Substitutions in a minibinder against a 2Fe-2S ferredoxin-type domain

An arginine, long and positively charged, stood out on one strand of the target, two positions from a glutamate and among small nonpolar residues such as valine, alanine and proline. The target was a 2Fe-2S ferredoxin-type domain-containing protein from Pseudomonadota, and the sequence used may represent just one of its domains.

Target sequence: MAECPVPVVFSRSAKEARWQPGGGSLLDLAEARGLTPEFSCRGGSCGTCKTRILAGQVSYTSPPAVAMGADEILICCSVPAASADHTVGLVLDL

Starting minibinder, 66 residues: GPEEIVIRVINVNGITYIIVRIGDRFVIARIDKDYFTIDDDGKEYIYEKGDLKDIIREAIRILLNQ

In silico complex, binder last:
Amino acid sequence: MAECPVPVVFSRSAKEARWQPGGGSLLDLAEARGLTPEFSCRGGSCGTCKTRILAGQVSYTSPPAVAMGADEILICCSVPAASADHTVGLVLDL
Amino acid sequence: GPEEIVIRVINVNGITYIIVRIGDRFVIARIDKDYFTIDDDGKEYIYEKGDLKDIIREAIRILLNQ
């Protein structure tokens, strides 16, 4: 998990946000920014929060329990990775 | 750590974002057709058109005045 603020761009909605350390999952961030992503659970077991990541890296607060493509993440249980280059940030297809 | 000015340009879905960072603080600029905006921690500034240099200068001004 990143230890400093991370810029996040939601490319489909044309919105941007700031993820803060301790600020919760990327789903929490999207909802705080006014988006309504699909989800059925917040634990990563159902796959309805799958989101394509266009740039950046995440780490998981709960192990994913569903099959995912190479460019897919589960926003309900992920945060920016600790190794993330602070200048890159995240770009999510949301 | 050193207080470097780091600038990243992201082009996605026809929209250009410019992220300007000094240390752990950053602002996110977005270029629209006839204007640009700078978002500073939820406070949005709206400007009439400007080139990339104008946007970066204004972003740096906001960051240094905080």

All structures and binding outcomes here came from predictions of the interface, and none was checked by experiment. Each design was made from the best one so far, called the working design, and compared with it. Substitutions always refer to the binder. At the outset, the binder could not be placed on the target with confidence.

1. Y17W, on the binder's second strand, raised computed binding and was kept. The binder now had a defined position, with the tryptophan lying against target V9, A14, K15 and E16. The larger indole probably covered this patch of small side chains and aliphatic stems better than tyrosine could, although the tyrosine had no reliable contacts to compare.

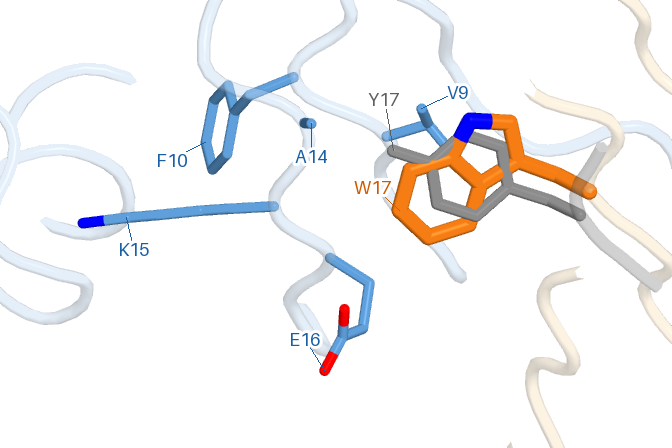
Y17W is shown near target V9, A14, K15 and E16, with the old side chain in gray, the new one in orange and target residues in blue. The close-ups each come from a single predicted structure, whose polar contacts are dashed; only those that persist from model to model count as bonds in the text.

2. With I15R, on the same strand, computed binding went up, and the arginine was carried forward. Both side chains rested against target A14, so the differences lay elsewhere. Target E16 gained a hydrogen bond from binder W17 and a salt bridge with binder R30, and was no longer close to the like charge of binder D39. That friendlier setting for the glutamate may have outweighed the loss of binder N13's hydrogen bond to the target S11 backbone and of W17's contact with target K15.

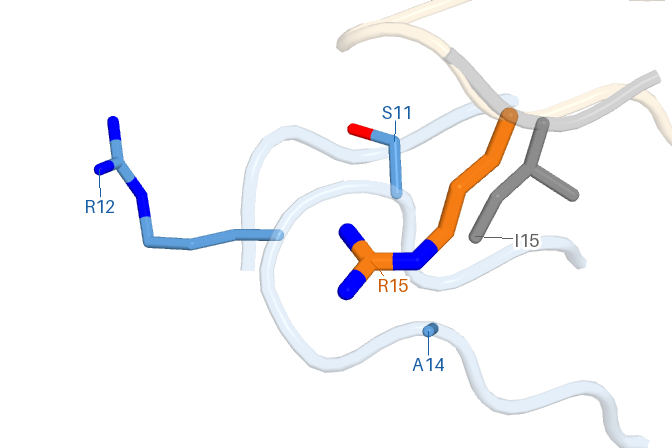
I15R is shown beside target S11, R12 and A14.

3. I10K, on the first strand, sent computed binding sharply down and was dropped. The isoleucine had leaned on target V91, whereas the lysine variant could not be placed reliably. Putting a charge at a nonpolar contact was apparently more than this version of the binder could accommodate.

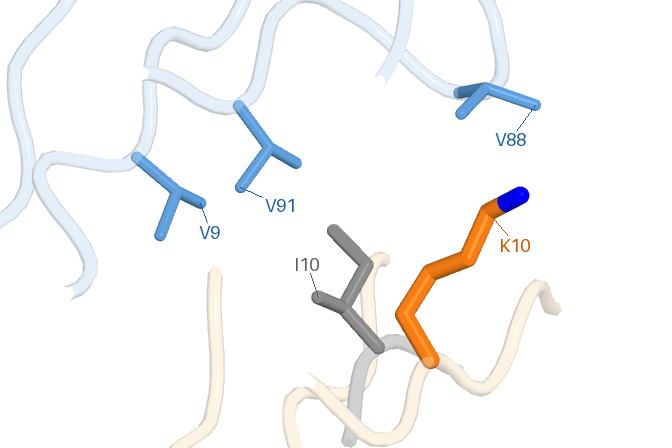
I10K is shown with target V9, V88 and V91.

4. D41E, in a binder loop, left computed binding about level, so the aspartate stayed. It had lain against target R18 and formed a salt bridge with it, while the longer glutamate only grazed that arginine. Binder D39 picked up a salt bridge and a backbone hydrogen bond to target R18, which may have compensated. Binder M-free position R21 also lost contact with target T87.

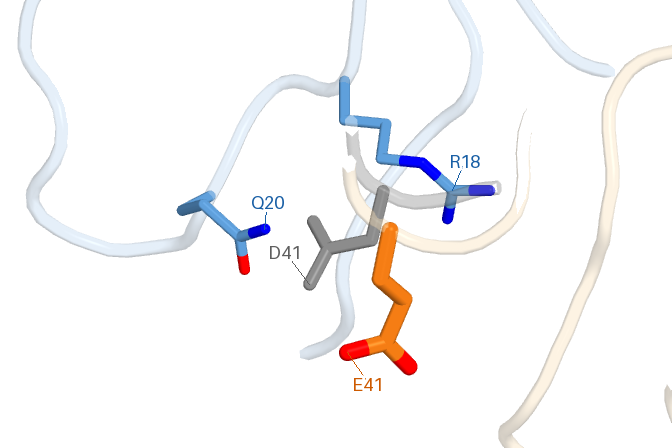
D41E is shown next to target R18 and Q20.

5. The I19L design was expected to be a weaker binder and was set aside. Either isomer at this second-strand position touched target P7, but with leucine, binder D39 came close to the like charge of target E16 again. That repulsion may have contributed, as may the loss of a beta-branched side chain, a type well suited to strands.

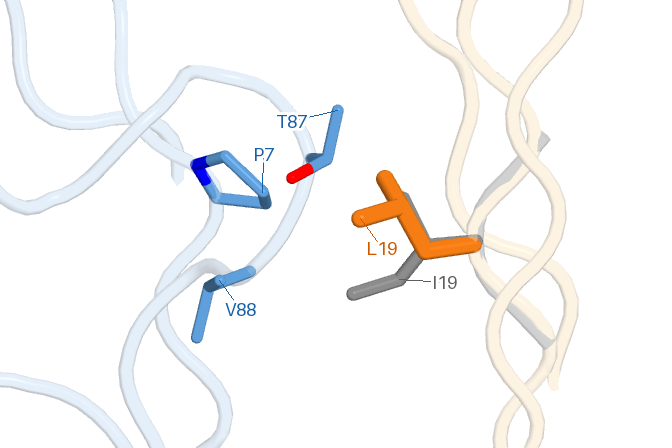
I19L is shown with target P7, T87 and V88.

6. D32E increased computed binding and joined the working design. Neither acid made a lasting contact with the target from this loop, and the only new contact was between binder R30 and target A14. Any benefit was presumably indirect, and the contacts did little to explain it.

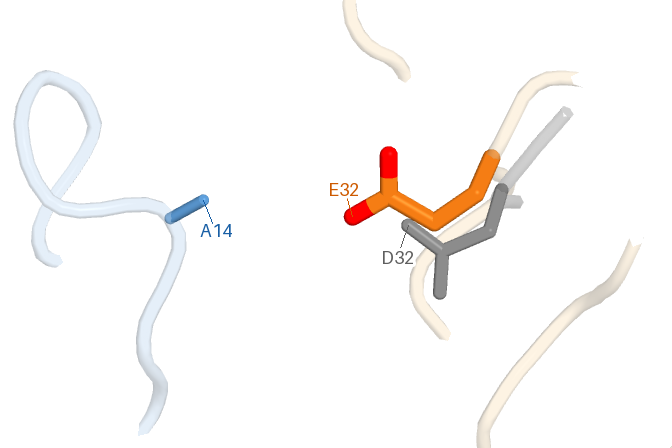
D32E is shown with target A14.

7. D41Q made no real difference to computed binding and was not retained. The neutral glutamine gave up the salt bridge to target R18 and merely brushed it, with no new contact elsewhere. Together with D41E, this suggested that the interface depended little on this particular charge pair.

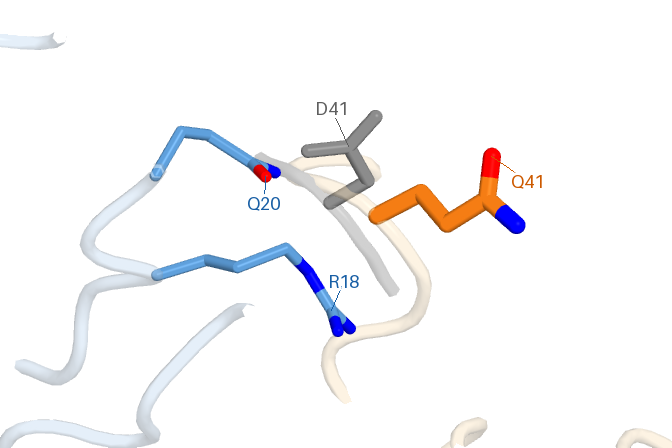
D41Q is shown near target R18 and Q20.

8. Computed binding fell steeply with I28G, on the third strand, and the isoleucine stayed. It had been wedged against target P7 and E16, and without it the binder had no dependable placement. Glycine removes the side chain and loosens the backbone, so both lost packing and a less stable strand were plausible causes.

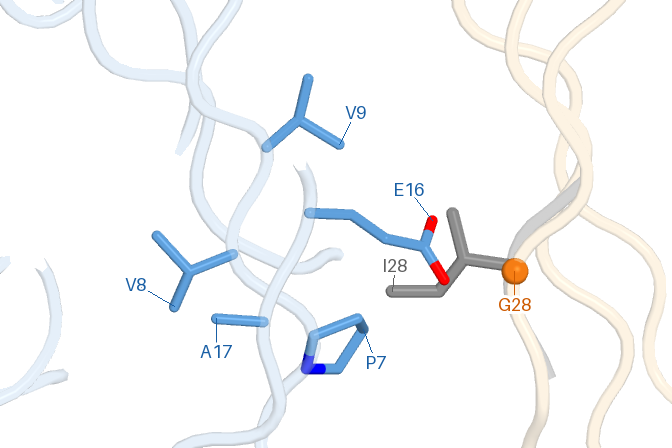
I28G is shown opposite target P7, V8, V9, E16 and A17.

9. V12A, on the first strand, was expected to give a stronger binder and was adopted. Valine had sat against target S11 and L54, while alanine only skimmed those residues and target V91. Next door, however, binder N13 gained a hydrogen bond to target S11 and settled against target S11 and R12. The smaller side chain may have let the neighboring loop approach more closely.

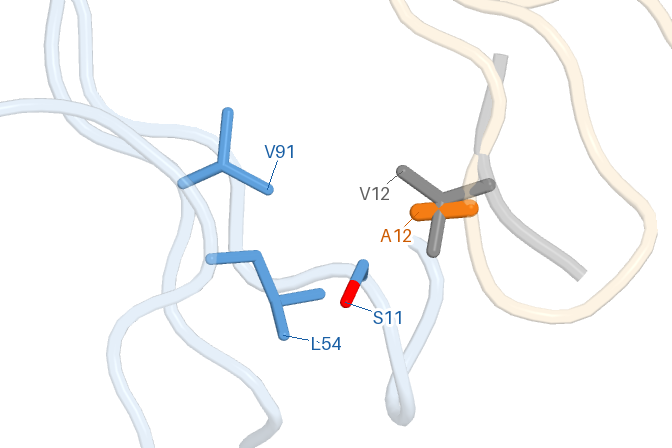
V12A is shown with target S11, L54 and V91.

10. After D54E, computed binding was essentially unchanged, and the working design stayed as it was. This position on the binder's helix had no persistent contact with the target in either form, so a swap that preserved the charge probably had little to act on.

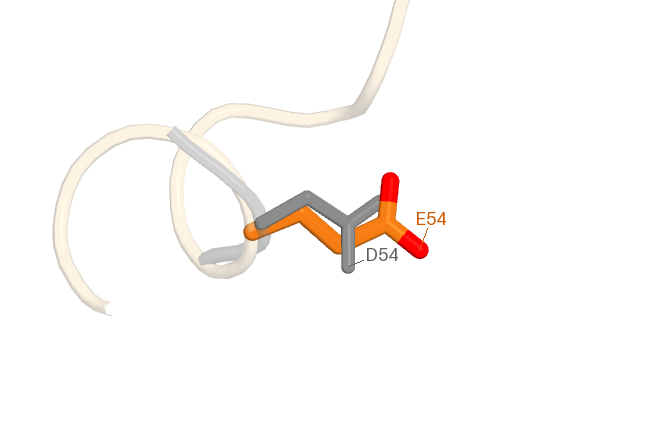
D54E is shown with no target residue near enough to draw.

11. F26I, on the third strand, held computed binding about steady and was not taken up. Phenylalanine had contacted target P5, V6, P7 and R18, with a backbone hydrogen bond to the arginine. Isoleucine lost that bond and the contact with target V6. In possible compensation, binder R21 hydrogen-bonded to the backbone of target P5, and binder D24 came against the same proline.

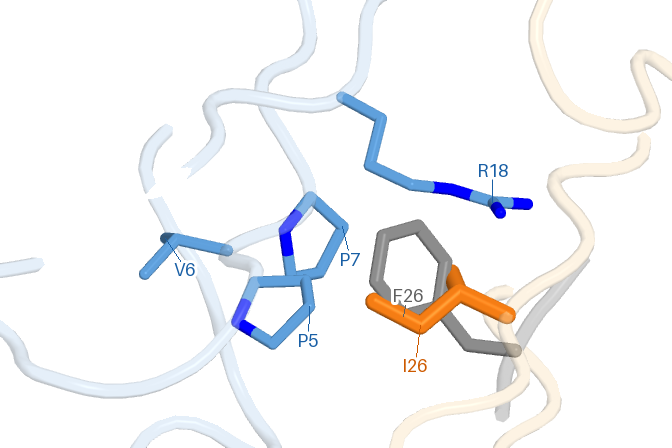
F26I is shown against target P5, V6, P7 and R18.

12. F26L lowered computed binding, so phenylalanine remained. Leucine still reached target P5 and P7, and binder R21 again bonded to the target P5 backbone. Like isoleucine, it lost target V6 and the backbone hydrogen bond, but it also lost touch with target R18 altogether, which may explain the difference. In addition, binder R30 approached the like charge of target R33, and binder N13 left target R12.

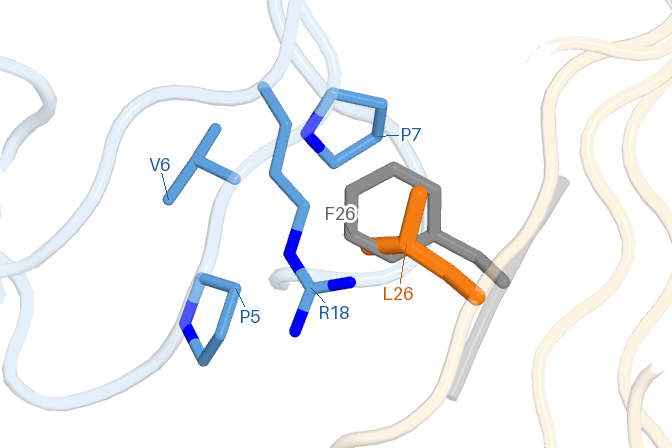
F26L is shown with target P5, V6, P7 and R18.

13. R8M, on the first strand, yielded a design expected to be a weaker binder, and it was discarded. Both side chains lay against target V88. Elsewhere, target R18 traded its salt bridge with binder D41 for one with binder D39, along with a backbone hydrogen bond. These contacts offered no clear reason for the decline.

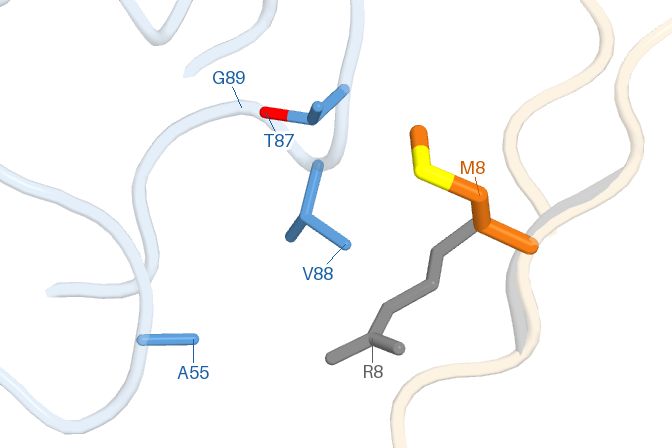
R8M is shown near target A55, T87, V88 and G89.

14. With I10K/R21M, computed binding rose, and both substitutions entered the working design. The lysine kept the contact with target V91 and added a hydrogen bond to the target V88 backbone. On the second strand, methionine rested on target T87 as arginine had. Binder V6 now touched target T87 too, while binder R8 hydrogen-bonded to it and formed a salt bridge with target D85. Removing the arginine's charge may have made room for the lysine's. But R21M was never tried alone, and D32E and V12A had arrived since design 3, so neither substitution could be credited separately.

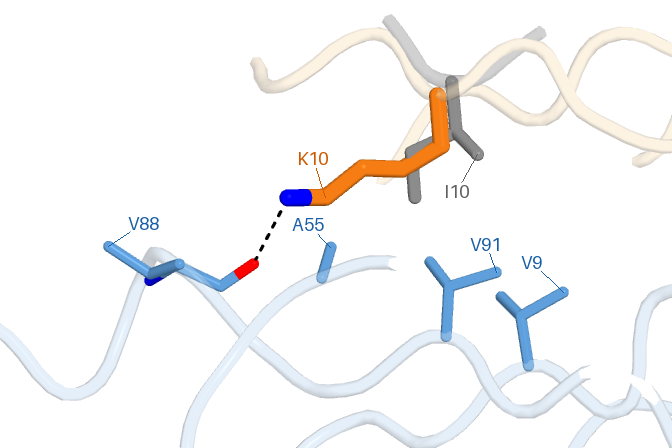
I10K is shown among target V9, A55, V88 and V91.

15. W17H brought computed binding down and was rejected. Histidine preserved the hydrogen bond to target E16 and the contacts with target V9 and E16, but no longer reached target S11 or A14. The tryptophan's value therefore seemed to include the breadth of its ring, which the hydrogen bond alone could not replace.

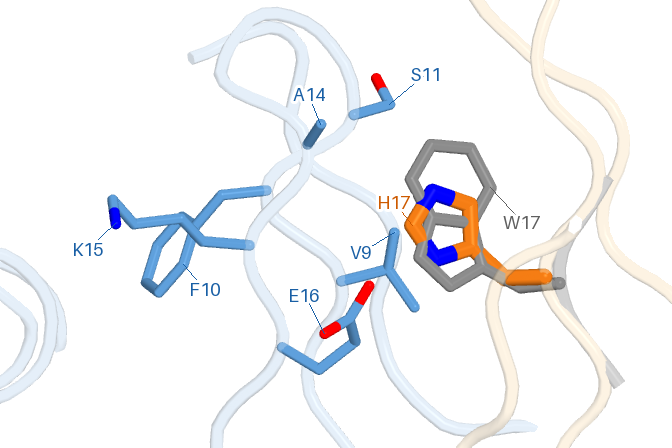
W17H is shown over target V9, S11, A14 and E16.

16. The F26Y design was expected to be a much weaker binder and went no further. Phenylalanine had fitted against target P5, V6, P7 and R18, but with tyrosine no trustworthy arrangement of the complex emerged. The added hydroxyl may have been crowded or buried without a partner, though there were no contacts to confirm this.

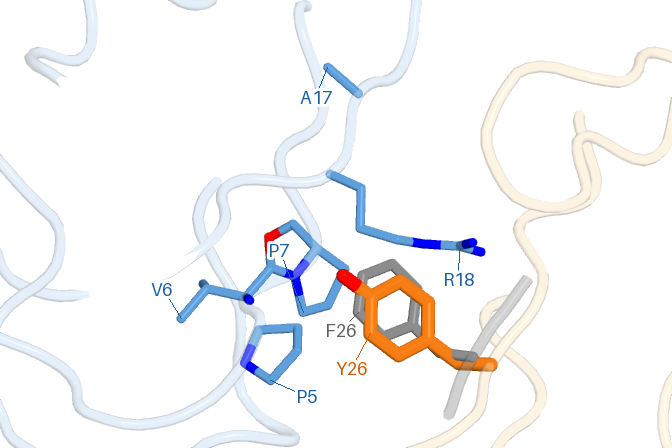
F26Y is shown beside target P5, V6, P7, A17 and R18.

17. R30I, on the third strand, caused a large drop in computed binding, and the arginine was retained. It had lain along target A14 and E16, hydrogen-bonding to the backbone of the former and forming a salt bridge with the latter. An isoleucine side chain can provide neither polar interaction, a likely reason why the binder's position became uncertain.

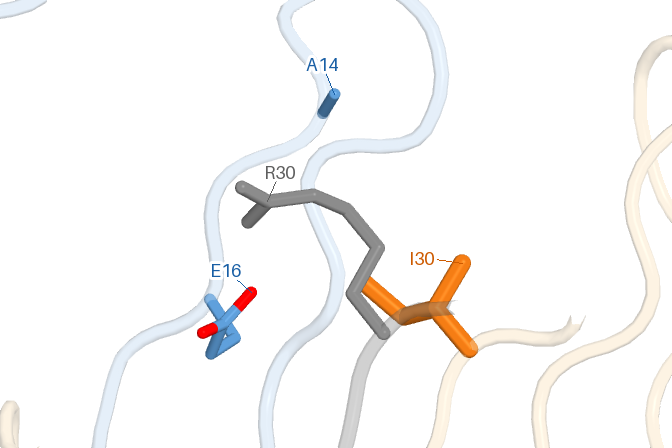
R30I is shown with target A14 and E16.

18. Computed binding hardly moved with V6L, on the binder's first strand, so valine stayed. Both residues touched target T87, and the extra carbon appeared to add nothing useful.

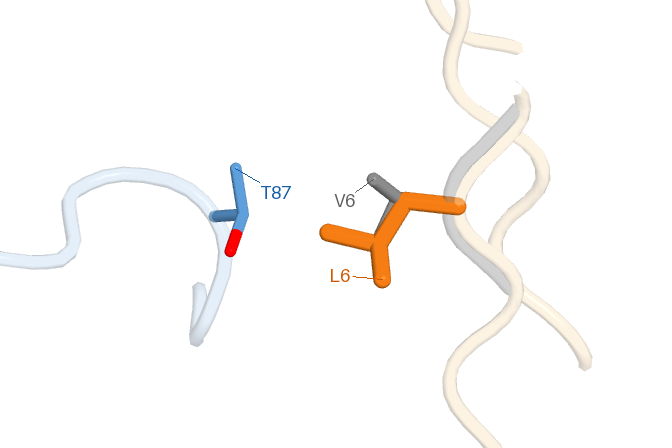
V6L is shown next to target T87.

19. R8S gave about the same computed binding and was not kept. Serine met target V88 but gave up the arginine's salt bridge to target D85 and its hydrogen bond and packing with target T87. Binder V6 and M21 also left that threonine, and binder D24 lost a hydrogen bond to target H86. These contacts thus seemed dispensable. Why serine was tolerated when methionine had not been was unclear, though they were tried in different working designs.

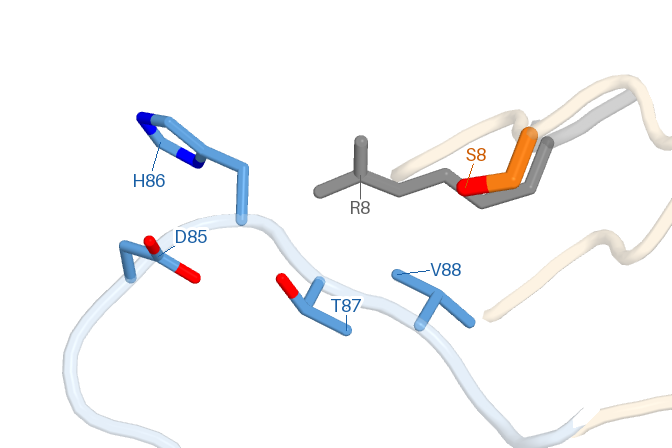
R8S is shown near target D85, H86, T87 and V88.

The best design overall was design 14, which carried I10K/V12A/I15R/Y17W/R21M/D32E. It had a confidently predicted interface and was expected to be a far stronger binder than the starting design.

Final sequence: GPEEIVIRVKNANGRTWIIVMIGDRFVIARIEKDYFTIDDDGKEYIYEKGDLKDIIREAIRILLNQ

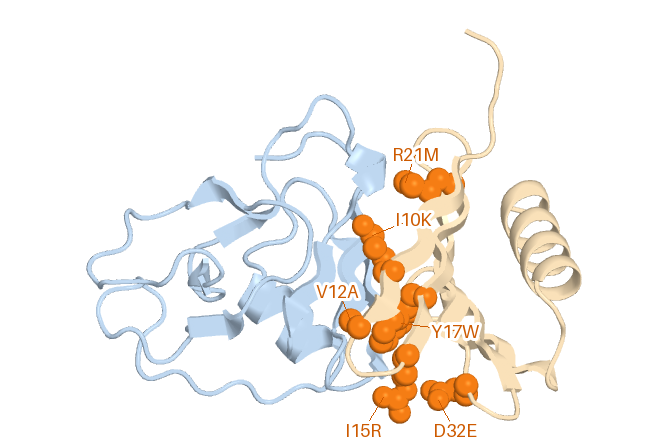
The whole final complex is shown with the target in pale blue, the binder in pale orange and the side chains that differ from the start as orange spheres.

The predictions favored a binder whose strands covered target P7, V9 and A14 with well-fitted nonpolar side chains and supplied polar partners to target E16. On the binder, that meant a broad aromatic hydrogen-bond donor, tryptophan, at 17, isoleucines at 19 and 28, and an arginine at 30 to reach both target E16 and the target A14 backbone. Binder position 26 suited phenylalanine or isoleucine, nonpolar residues that spanned target P5, P7 and R18.

Around this core, the predictions preferred a small residue at binder position 12, arginine at 15 and, for unclear reasons, glutamate at 32. Lysine at 10 was favored only in a design that also had methionine at 21. The salt bridges from binder positions 8 and 41 could each be given up at little computed cost, and positions 6 and 54 accepted conservative swaps.

The binder residues that the predictions argued against were glycine at 28, isoleucine at 30 and tyrosine at 26, followed by leucine at 19 or 26, histidine at 17 and methionine at 8. Above all, they favored keeping a close nonpolar fit around target P7 and a positive partner beside target E16.